The surface this antibody Fv covered was a mostly helical patch, mixing charged, polar and hydrophobic side chains, on the major needle subunit (EscF/YscF/HrpA family) of an Aeromonas type III secretion system.

Target sequence: MDNVKALLNTSVADAKSSLECLLMSNPQQALDDAQLAVDFINQYGQAINQKSRMAMLATIVSKARKRLVK

Starting design: VH: QVQLVQSGAEVKKPGASVKVSCKASGYTFTDFAMHWVRQAPGQGLEWMGRINPEDGDTKYAPRLQDRVTMTRDTSTSTVYMELSSLRSEDTAVYYCARLLLRKYGAYWGQGTTVTVSS VL: DVVMTQSPLSLPVTLGQPASISCKSSQSLVEVIDVNRLHWFQQRPGQSPRRLIYKASNRDSGVPDRFSGSGSGTDFTLKISRVEAEDVGVYYCMQNIQQPLTFGQGTRLEIK

Computed backbone of the complex, before any changes:
């Protein structure tokens, strides 16, 4: 929970940097954290107010899925 | 362990109000939306609305928005749903639910039966 | 509002046989490529609903692998490969692409 809160409460650039580091070491966790962050933004209809963060998270989800495909 | 424990059954007359409580435990109460869903006897599920427990922000189903009020008390980790101007068609089981749709799971209260009869 | 339409509404099945439930939405549920905000719930007699499948095809923890979900866009399917007695109940699809959240009418699964 604290990791997901950090992804929502820091700058988009800092959240991206954190998730890209996590992609290298634990792509499943990066996927899970990015998807949960999307779900938190969406649970209250805030995606419109967070377009850059949503786009960054979508990129992380895509990268994580590619790393997990065998 | 996540638990959602609801207040007991209610019998009401038409025109009255009912207030159902839902006490959350086993997680950080303010992190997740709380939803209310009702089910009339023999019928399907109807979403009533949700509340953000952190700031109290709400969104209600358009059919009910003039009669429903959702509040919360963060000190007791409890949400409330109040439905006013009750009609017989409001007879239902009322559920609180955490519907975050990921590995954290979805959790439902045990349900509260509200019966509206003359 | 997004209208969710399930079929069949009543599904009698012989123990050990497969079952298939359709859910159609009045508009696309695609969040991003290959991600659909369509979810399946099971409600056993006398119980609260329980989530089985989230985002069309992901099984929840503790859900037997005989349950699977598929589909994309507006057409979705829940399959049970071999129906067991404990599977009796009503199955609902739900969307959360937008509020209000909406459910299908439910499919009552019964053993013949």
């Amino acid at each position: 929970m604290d990791n997901v809160k950090a992804l929502l409460n820091t700058s988009v650039a800092d959240a991206k940097s954190s998730l890209e580091c996590l992609l290298m070491s634990n792509p499943q966790q990066a996927l899970d954290d990015a998807q949960l962050a999307v779900d938190f933004i969406n649970q209250y209809g805030q995606a419109i107010n967070q377009k850059s963060r949503m786009a960054m998270l979508a990129t992380i989800v895509s990268k994580a899925r590619k790393r997990l495909v065998k | 362990q996540v638990q959602l424990v609801q207040s007991g059954a209610e019998v009401k007359k038409p025109g009255a109000s009912v207030k159902v409580s839902c006490k959350a435990s086993g997680y950080t109460f303010t992190d997740f939306a709380m939803h209310w869903v009702r089910q009339a006897p023999g019928q399907g599920l109807e979403w009533m609305g949700r509340i953000n427990p952190e700031d109290g922000d709400t969104k209600y189903a358009p059919r009910l928005q003039d009669r429903v009020t959702m509040t919360r008390d963060t000190s007791t980790s409890t949400v409330y749903m109040e439905l006013s101007s009750l009609r017989s068609e409001d007879t239902a089981v009322y559920y609180c639910a955490r519907l975050l749709l990921r590995k954290y799971g979805a959790y439902w209260g045990q349900g509260t039966t509200v019966t509206v009869s003359s | 509002d997004v209208v969710m339409t399930q079929s069949p509404l009543s599904l009698p099945v012989t123990l050990g046989q497969p079952a298939s439930i359709s859910c159609k939405s009045s508009q696309s549920l695609v969040e991003v490529i290959d991600v659909n905000r369509l979810h399946w719930f099971q409600q056993r007699p006398g119980q609260s609903p329980r989530r089985l499948i989230y985002k069309a095809s992901n099984r929840d923890s503790g859900v037997p692998d005989r349950f699977s979900g598929s589909g994309s866009g507006t057409d979705f399917t829940l399959k049970i490969s071999r129906v067991e007695a404990e599977d009796v109940g009503v199955y609902y699809c739900m969307q959360n692409i937008q509020q209000p959240l909406t459910f299908g009418q439910g499919t009552r699964l019964e053993i013949k």

All structures and outcomes here were computed, not measured. Antibody residues carry HC (heavy chain) or LC (light chain) and are numbered sequentially along each chain; unprefixed residues belong to the target. Each step was made on, and compared with, the parent sequence, meaning the best design up to then.

## Step 1: HC N52D

HC Asn52, in CDR-H2, rested against the target's Tyr44. Changing it to aspartate was predicted to diminish binding sharply, and the complex could not be placed reliably. The two side chains are almost the same shape, so the likely problem was a negative charge beside the aromatic ring.

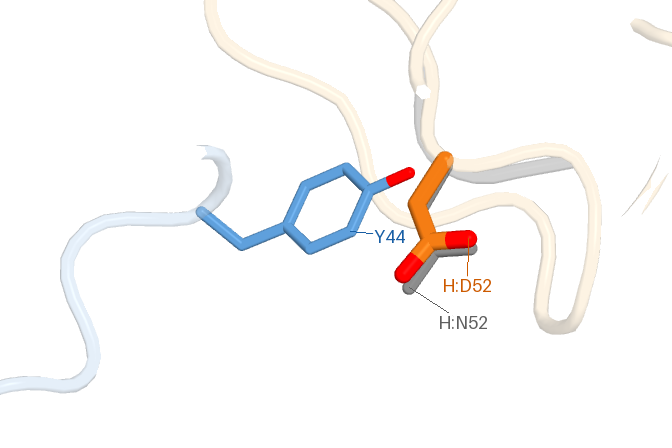
HC N52D near Tyr44, overlaid on the parent's pose, with the old side chain gray, the new one orange and target residues blue. Each close-up shows one of several predicted models, with close polar atoms joined by dashes; the description keeps to bonds found in a majority of the models.

## Step 2: HC Y104R

Arginine replaced HC Tyr104, a CDR-H3 residue that lay against Met1 and Leu36. The variant ranked lower. It gave no dependable pose, but both target residues are hydrophobic and probably suited a ring better than a charged group.

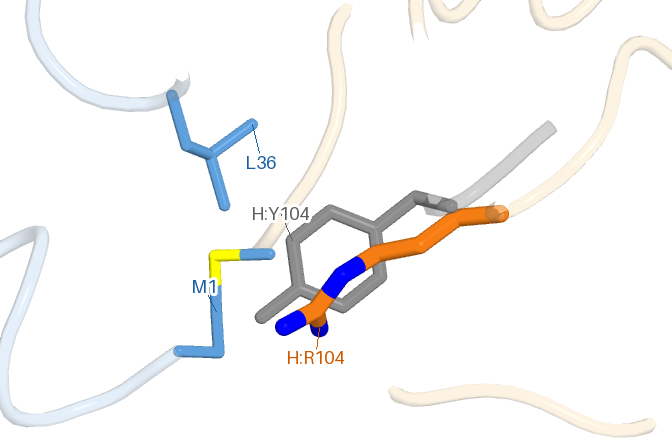
HC Y104R beside the target's Met1 and Leu36.

## Step 3: LC Q99N

LC Gln99, in CDR-L3, formed a hydrogen bond to the backbone of Gln43. With asparagine there, the antibody was less likely to bind, by the model, and its placement was uncertain. Asparagine keeps the amide but is one carbon shorter, so it may have fallen short of that backbone.

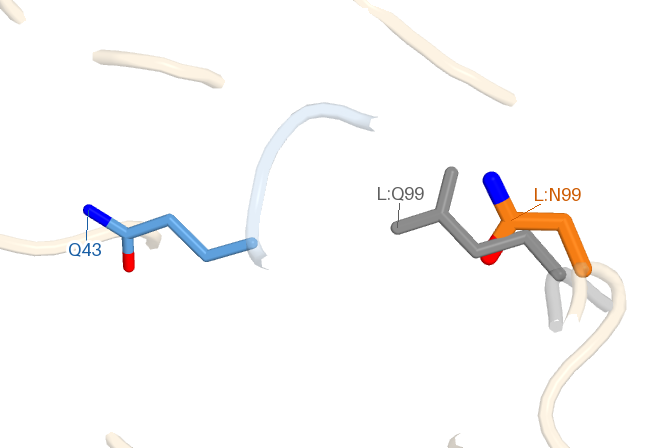
LC Q99N near Gln43, overlaid on the parent's pose.

## Step 4: HC F32Y, R50W and N52I

HC Phe32, in CDR-H1, touched Met1 and Phe40, while HC Arg50 and HC Asn52 met Tyr44 from CDR-H2. When they became tyrosine, tryptophan and isoleucine, the modelled interface deteriorated badly, leaving no trustworthy pose. Crowding around Tyr44 was one possibility, though no single substitution could be blamed.

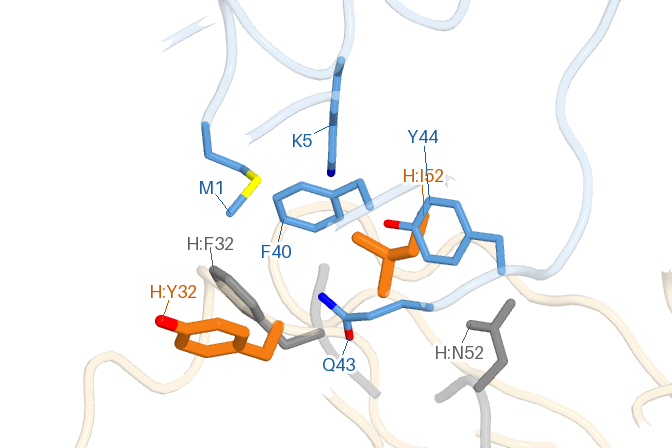
HC F32Y and N52I with Met1, Lys5, Phe40, Gln43 and Tyr44.

## Step 5: LC R37K

LC Arg37, in CDR-L1, made a salt bridge with Asp39 and leaned on Asn42. Lysine was predicted to be harmless but no better, so it was not kept. It only grazed those residues, and HC Phe32 and HC Leu100 lost contact with Phe40. Meanwhile HC Leu101 picked up Phe40 and LC Glu31 hydrogen-bonded to Asn42, which may have compensated.

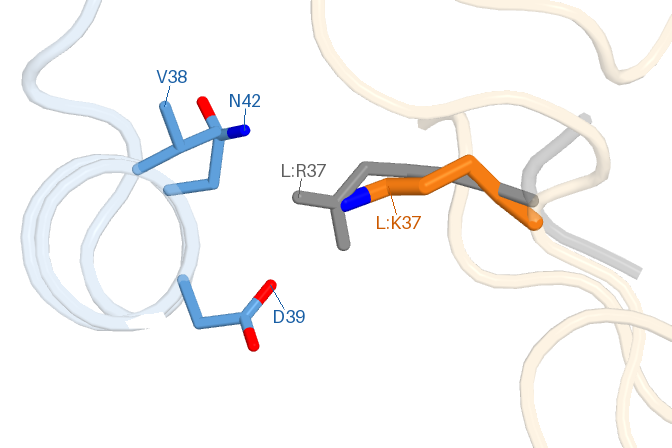
LC R37K next to Val38, Asp39 and Asn42.

## Step 6: LC Q99K

This substitution put lysine in place of LC Gln99, the hydrogen-bond partner of the Gln43 backbone. It was predicted to be harmful, and no reliable pose emerged. Lysine has the reach without the amide, and asparagine had the amide without the reach, suggesting that this position needed both.

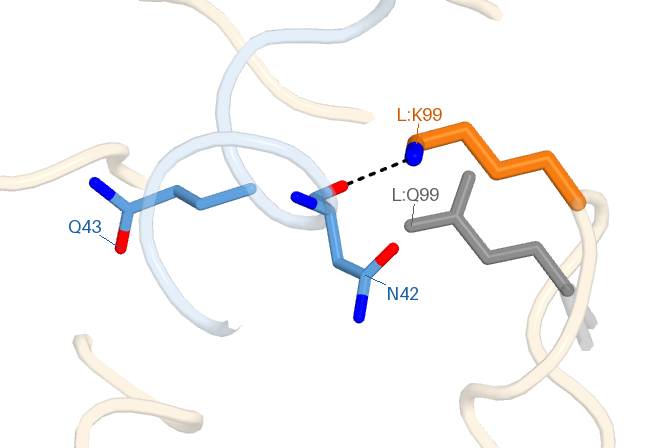
LC Q99K beside Asn42 and Gln43.

## Step 7: HC L100I

HC Leu100, which sat against Asp39 and Phe40 from CDR-H3, became its beta-branched isomer. The variant ranked about level, and the parent sequence stayed. Isoleucine held no consistent contact, but HC Leu101 met Phe40 and LC Ile33 reached Val61 and Arg65. Other residues apparently made up the difference.

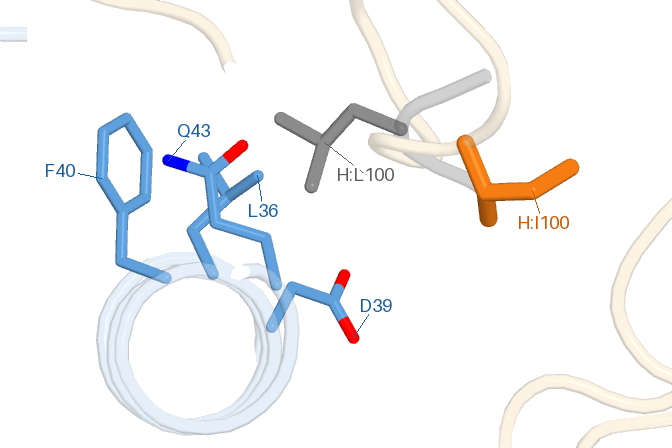
HC L100I with Leu36, Asp39, Phe40 and Gln43.

## Step 8: LC E31D

LC Glu31, in CDR-L1, held its negative charge close to that of Asp39. Shortening it to aspartate was predicted to boost binding, and this variant became the parent sequence.

The aspartate just brushed Val38 and Asn42. Nearby, LC Ile33 settled against Gln35 and Val61 and made a backbone hydrogen bond to Arg65, while CDR-H3 gave up some packing on Gln35 and Asp39. Drawing the carboxylate back probably eased repulsion and let CDR-L1 sit more snugly.

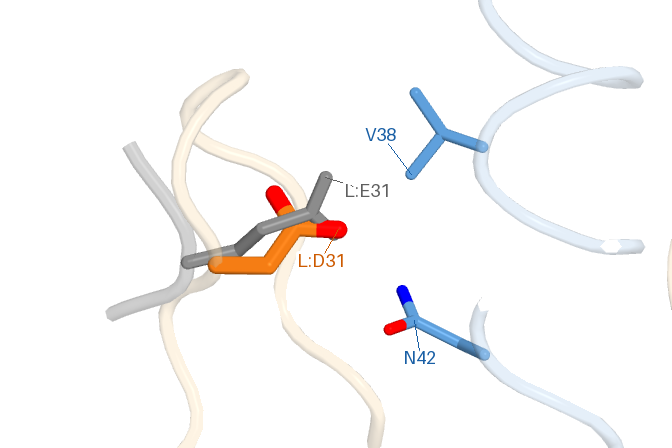
LC E31D near Val38 and Asn42.

## Step 9: HC A33R, N52G and Y104V

HC Ala33, in CDR-H1, nestled against Gln43 and Tyr44, with a backbone hydrogen bond to the former. HC Asn52 also touched Tyr44, and HC Tyr104 covered Met1 and Leu36. The triple substitution ranked far lower and had no credible pose. Arginine may not have fitted the alanine's space, but the two smaller replacements could also have cost packing.

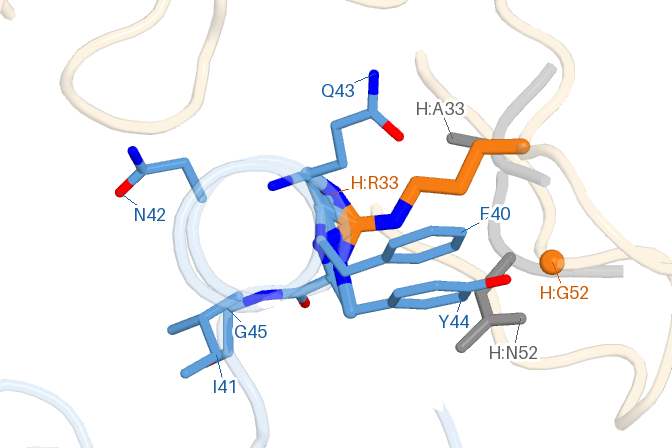
HC A33R and N52G beside the target stretch from Phe40 to Gly45.

## Step 10: HC N52W

Tryptophan took over from HC Asn52 at its contact with Tyr44. By the model, this antibody was less likely to bind. The new ring touched Phe40 as well as Tyr44, and HC Asp55 and HC Asp57 engaged Tyr44, but HC Ala33 lost its packing there. The extra bulk seemed to disturb a close fit that the added contacts could not replace.

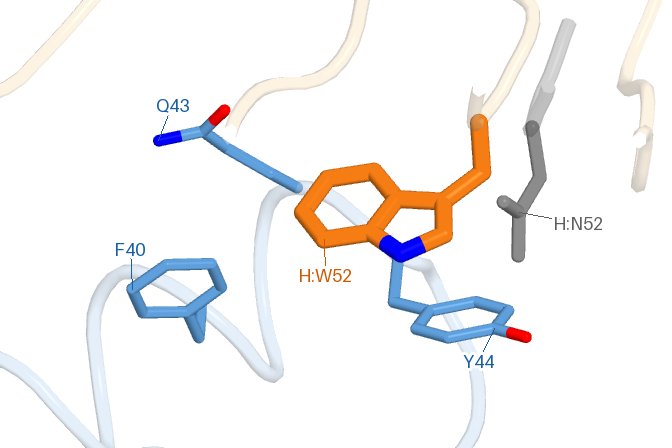
HC N52W with Phe40, Gln43 and Tyr44.

## Step 11: HC N52V

The same neighbour of Tyr44, HC Asn52, was changed to valine. Predicted binding was essentially unchanged, and the parent sequence was retained. Valine still lay against Tyr44, although HC Arg50 no longer did. A compact, uncharged side chain appeared sufficient, whether polar or not.

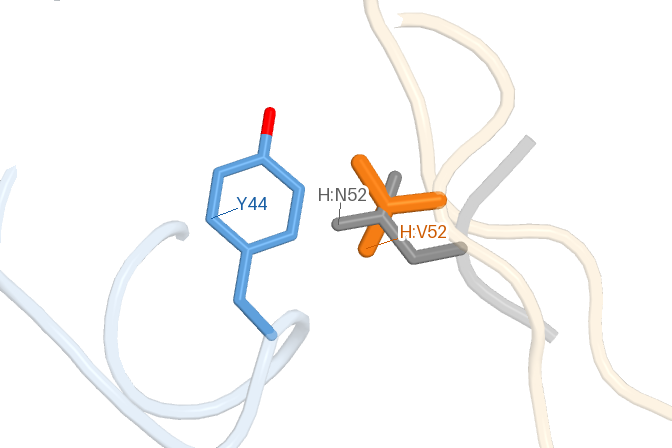
HC N52V next to Tyr44.

## Step 12: HC D31E, HC L100I and LC D34Y

In the parent sequence, HC Asp31 formed a salt bridge with Lys5, HC Leu100 contacted Phe40 and Gln43, and LC Asp34 skimmed Arg65. Together, the three substitutions were predicted to diminish binding.

HC Glu31 lost the salt bridge and lay against Met1, near the like charge of Asp2. HC Ile100 scarcely reached Gln43, and LC Tyr34 found no lasting partner. Trading attraction for repulsion was a plausible cause, but that substitution was not tested alone.

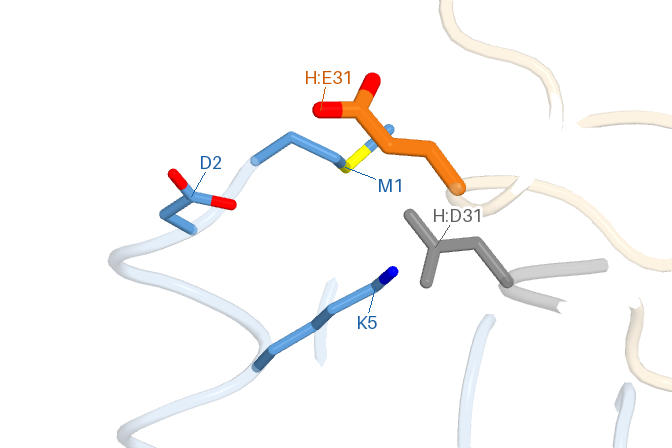
HC D31E with Met1, Asp2 and Lys5.

## Step 13: HC N52D

Aspartate again replaced HC Asn52 against Tyr44, now in a parent sequence carrying LC E31D. The variant ranked lower. This time a pose was available, with the aspartate still on Tyr44 and LC Val32 gaining contact with Met54. Since the packing survived, the cost of partly burying a charge remained the likeliest explanation.

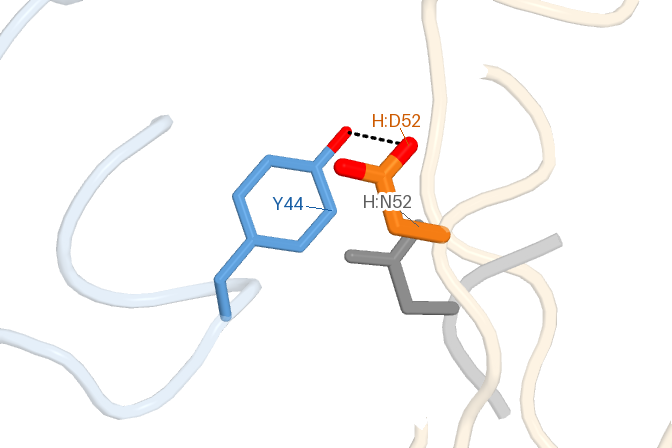
HC N52D beside Tyr44.

## Step 14: HC R102N

HC Arg102, in CDR-H3, formed a salt bridge with Asp32. With asparagine in its place the modelled interface improved, and the substitution was carried forward. Asparagine made only glancing contact with Leu36 and Asp39, while HC Leu101 came off Asp39 and HC Tyr104 came off Met1. These losses did not explain the gain.

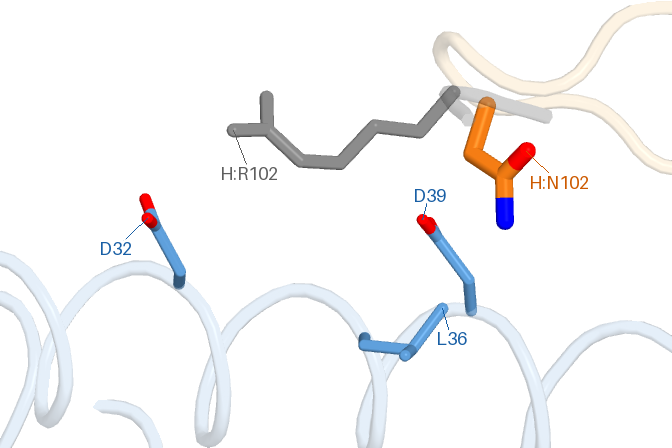
HC R102N with Asp32, Leu36 and Asp39.

## Step 15: LC I33Q

LC Ile33 was tucked among Gln35, Val38, Ala58 and Val61, with its backbone bonded to Arg65. Glutamine was predicted to be very harmful. It kept most of those contacts and added hydrogen bonds to the backbones of Met54 and Ala58, though LC Val32 lost touch with Ala58. Those bonds presumably could not repay the cost of putting an amide in a largely hydrophobic patch.

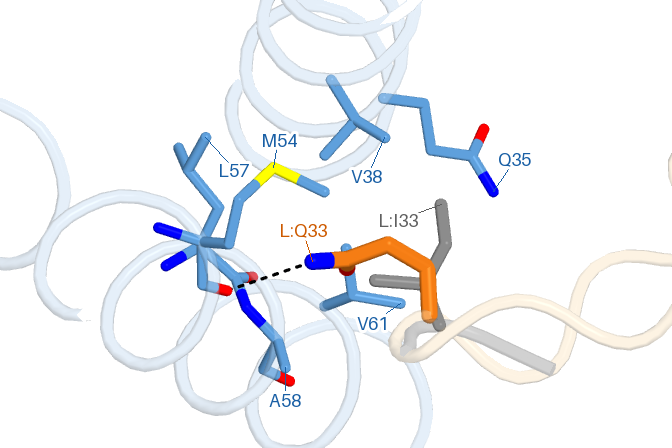
LC I33Q among Gln35, Val38, Met54, Leu57, Ala58 and Val61.

## Step 16: HC A33S, R50S and L100I

HC Ala33 held Gln43 and Tyr44 through packing and backbone hydrogen bonds. HC Arg50 lay on Tyr44 and bonded to its backbone, and HC Leu100 touched Gln43. The modelled interface deteriorated when all three were replaced.

HC Ser33 still engaged both residues and HC Ile100 added Asp39 and Phe40, but HC Ser50 had no stable contact and LC Gln99 lost its bond to Gln43. A looser grip on this backbone segment may have been responsible, though the substitutions' effects could not be separated.

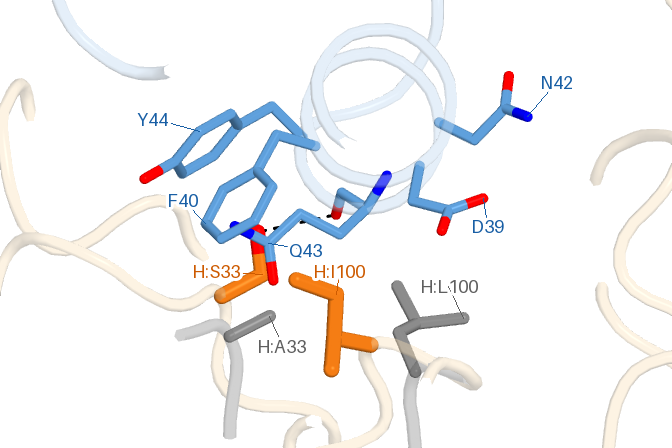
HC A33S and L100I with Asp39, Phe40, Asn42, Gln43 and Tyr44.

## Step 17: HC L100D, HC N102L and LC I97L

HC Leu100 rested on Gln43, HC Asn102 lightly touched Leu36 and Asp39, and LC Ile97, in CDR-L3, had no regular target contact. The combination ranked higher and became the parent sequence.

HC Asp100 stayed on Gln43, HC Leu102 met Asp39 with packing and a backbone hydrogen bond, and LC Leu97 grazed Asn42. The unchanged HC Leu101 gained Met1, Leu36 and Asp39, while LC Lys55 lost its salt bridge to Asp39. CDR-H3 may have seated better, but the credit belonged to the set as a whole.

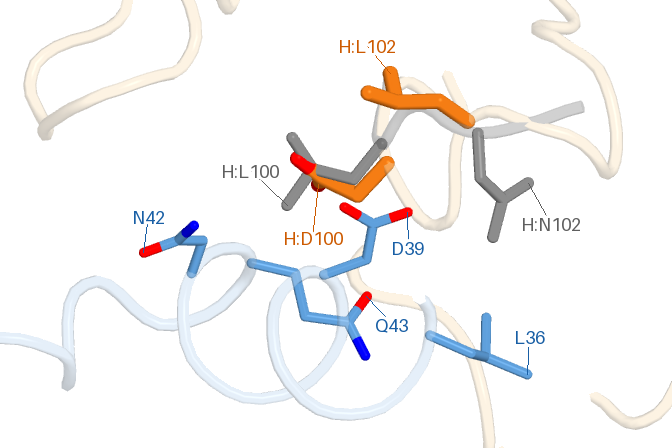
HC L100D and N102L with Leu36, Asp39, Asn42 and Gln43.

## Step 18: LC L101W

LC Leu101, a CDR-L3 residue without a consistent target contact, became tryptophan. The model made this variant much less likely to bind. The ring only skimmed Asn42 and Gln43. HC Arg50 gained a bond to the Gln43 backbone and the LC Lys55 salt bridge returned, but HC Asp31 lost its bond to Gln43 and HC Leu101 left Met1. The bulk probably shifted the neighbouring loops.

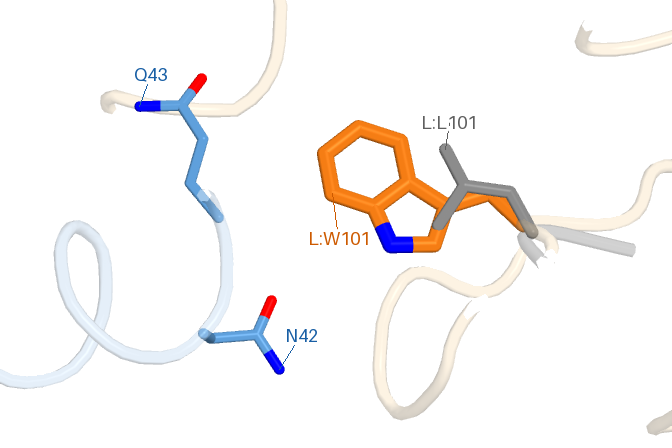
LC L101W near Asn42 and Gln43.

## The best design and what the target favored

The best design came from step 17. It carried HC L100D, HC R102L (by way of asparagine), LC E31D and LC I97L, and it ranked far higher than the start, with moderate confidence in its predicted interface.

Final design: VH: QVQLVQSGAEVKKPGASVKVSCKASGYTFTDFAMHWVRQAPGQGLEWMGRINPEDGDTKYAPRLQDRVTMTRDTSTSTVYMELSSLRSEDTAVYYCARLDLLKYGAYWGQGTTVTVSS VL: DVVMTQSPLSLPVTLGQPASISCKSSQSLVDVIDVNRLHWFQQRPGQSPRRLIYKASNRDSGVPDRFSGSGSGTDFTLKISRVEAEDVGVYYCMQNLQQPLTFGQGTRLEIK

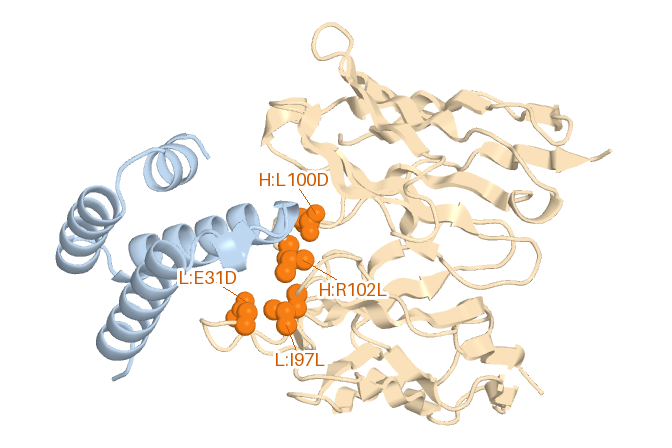
The final complex, with the target pale blue, the antibody pale orange and side chains that differ from the start as orange spheres.

The predictions favored a close grip on Gln43 and Tyr44, supplied by small HC Ala33, long HC Arg50, the amide of LC Gln99 and a compact, neutral residue at HC position 52. They also favored hydrophobic cover in two places: HC Leu101 and HC Tyr104 over the Met1, Leu36 and Phe40 surface, and LC Ile33 against Val38, Ala58 and Val61.

The best model kept salt bridges from HC Asp31 to Lys5 and from LC Arg37 to Asp39, although lysine was tolerated at LC position 37 and the bridge to Asp32 was dispensable. Near Asp39, aspartate was preferred to glutamate at LC position 31. By these predictions, the things to avoid were acids reaching toward Asp39 or placed at HC position 52, polar or charged replacements for LC Ile33 and HC Tyr104, and tryptophan at HC position 52 or LC position 101, even where it added contacts.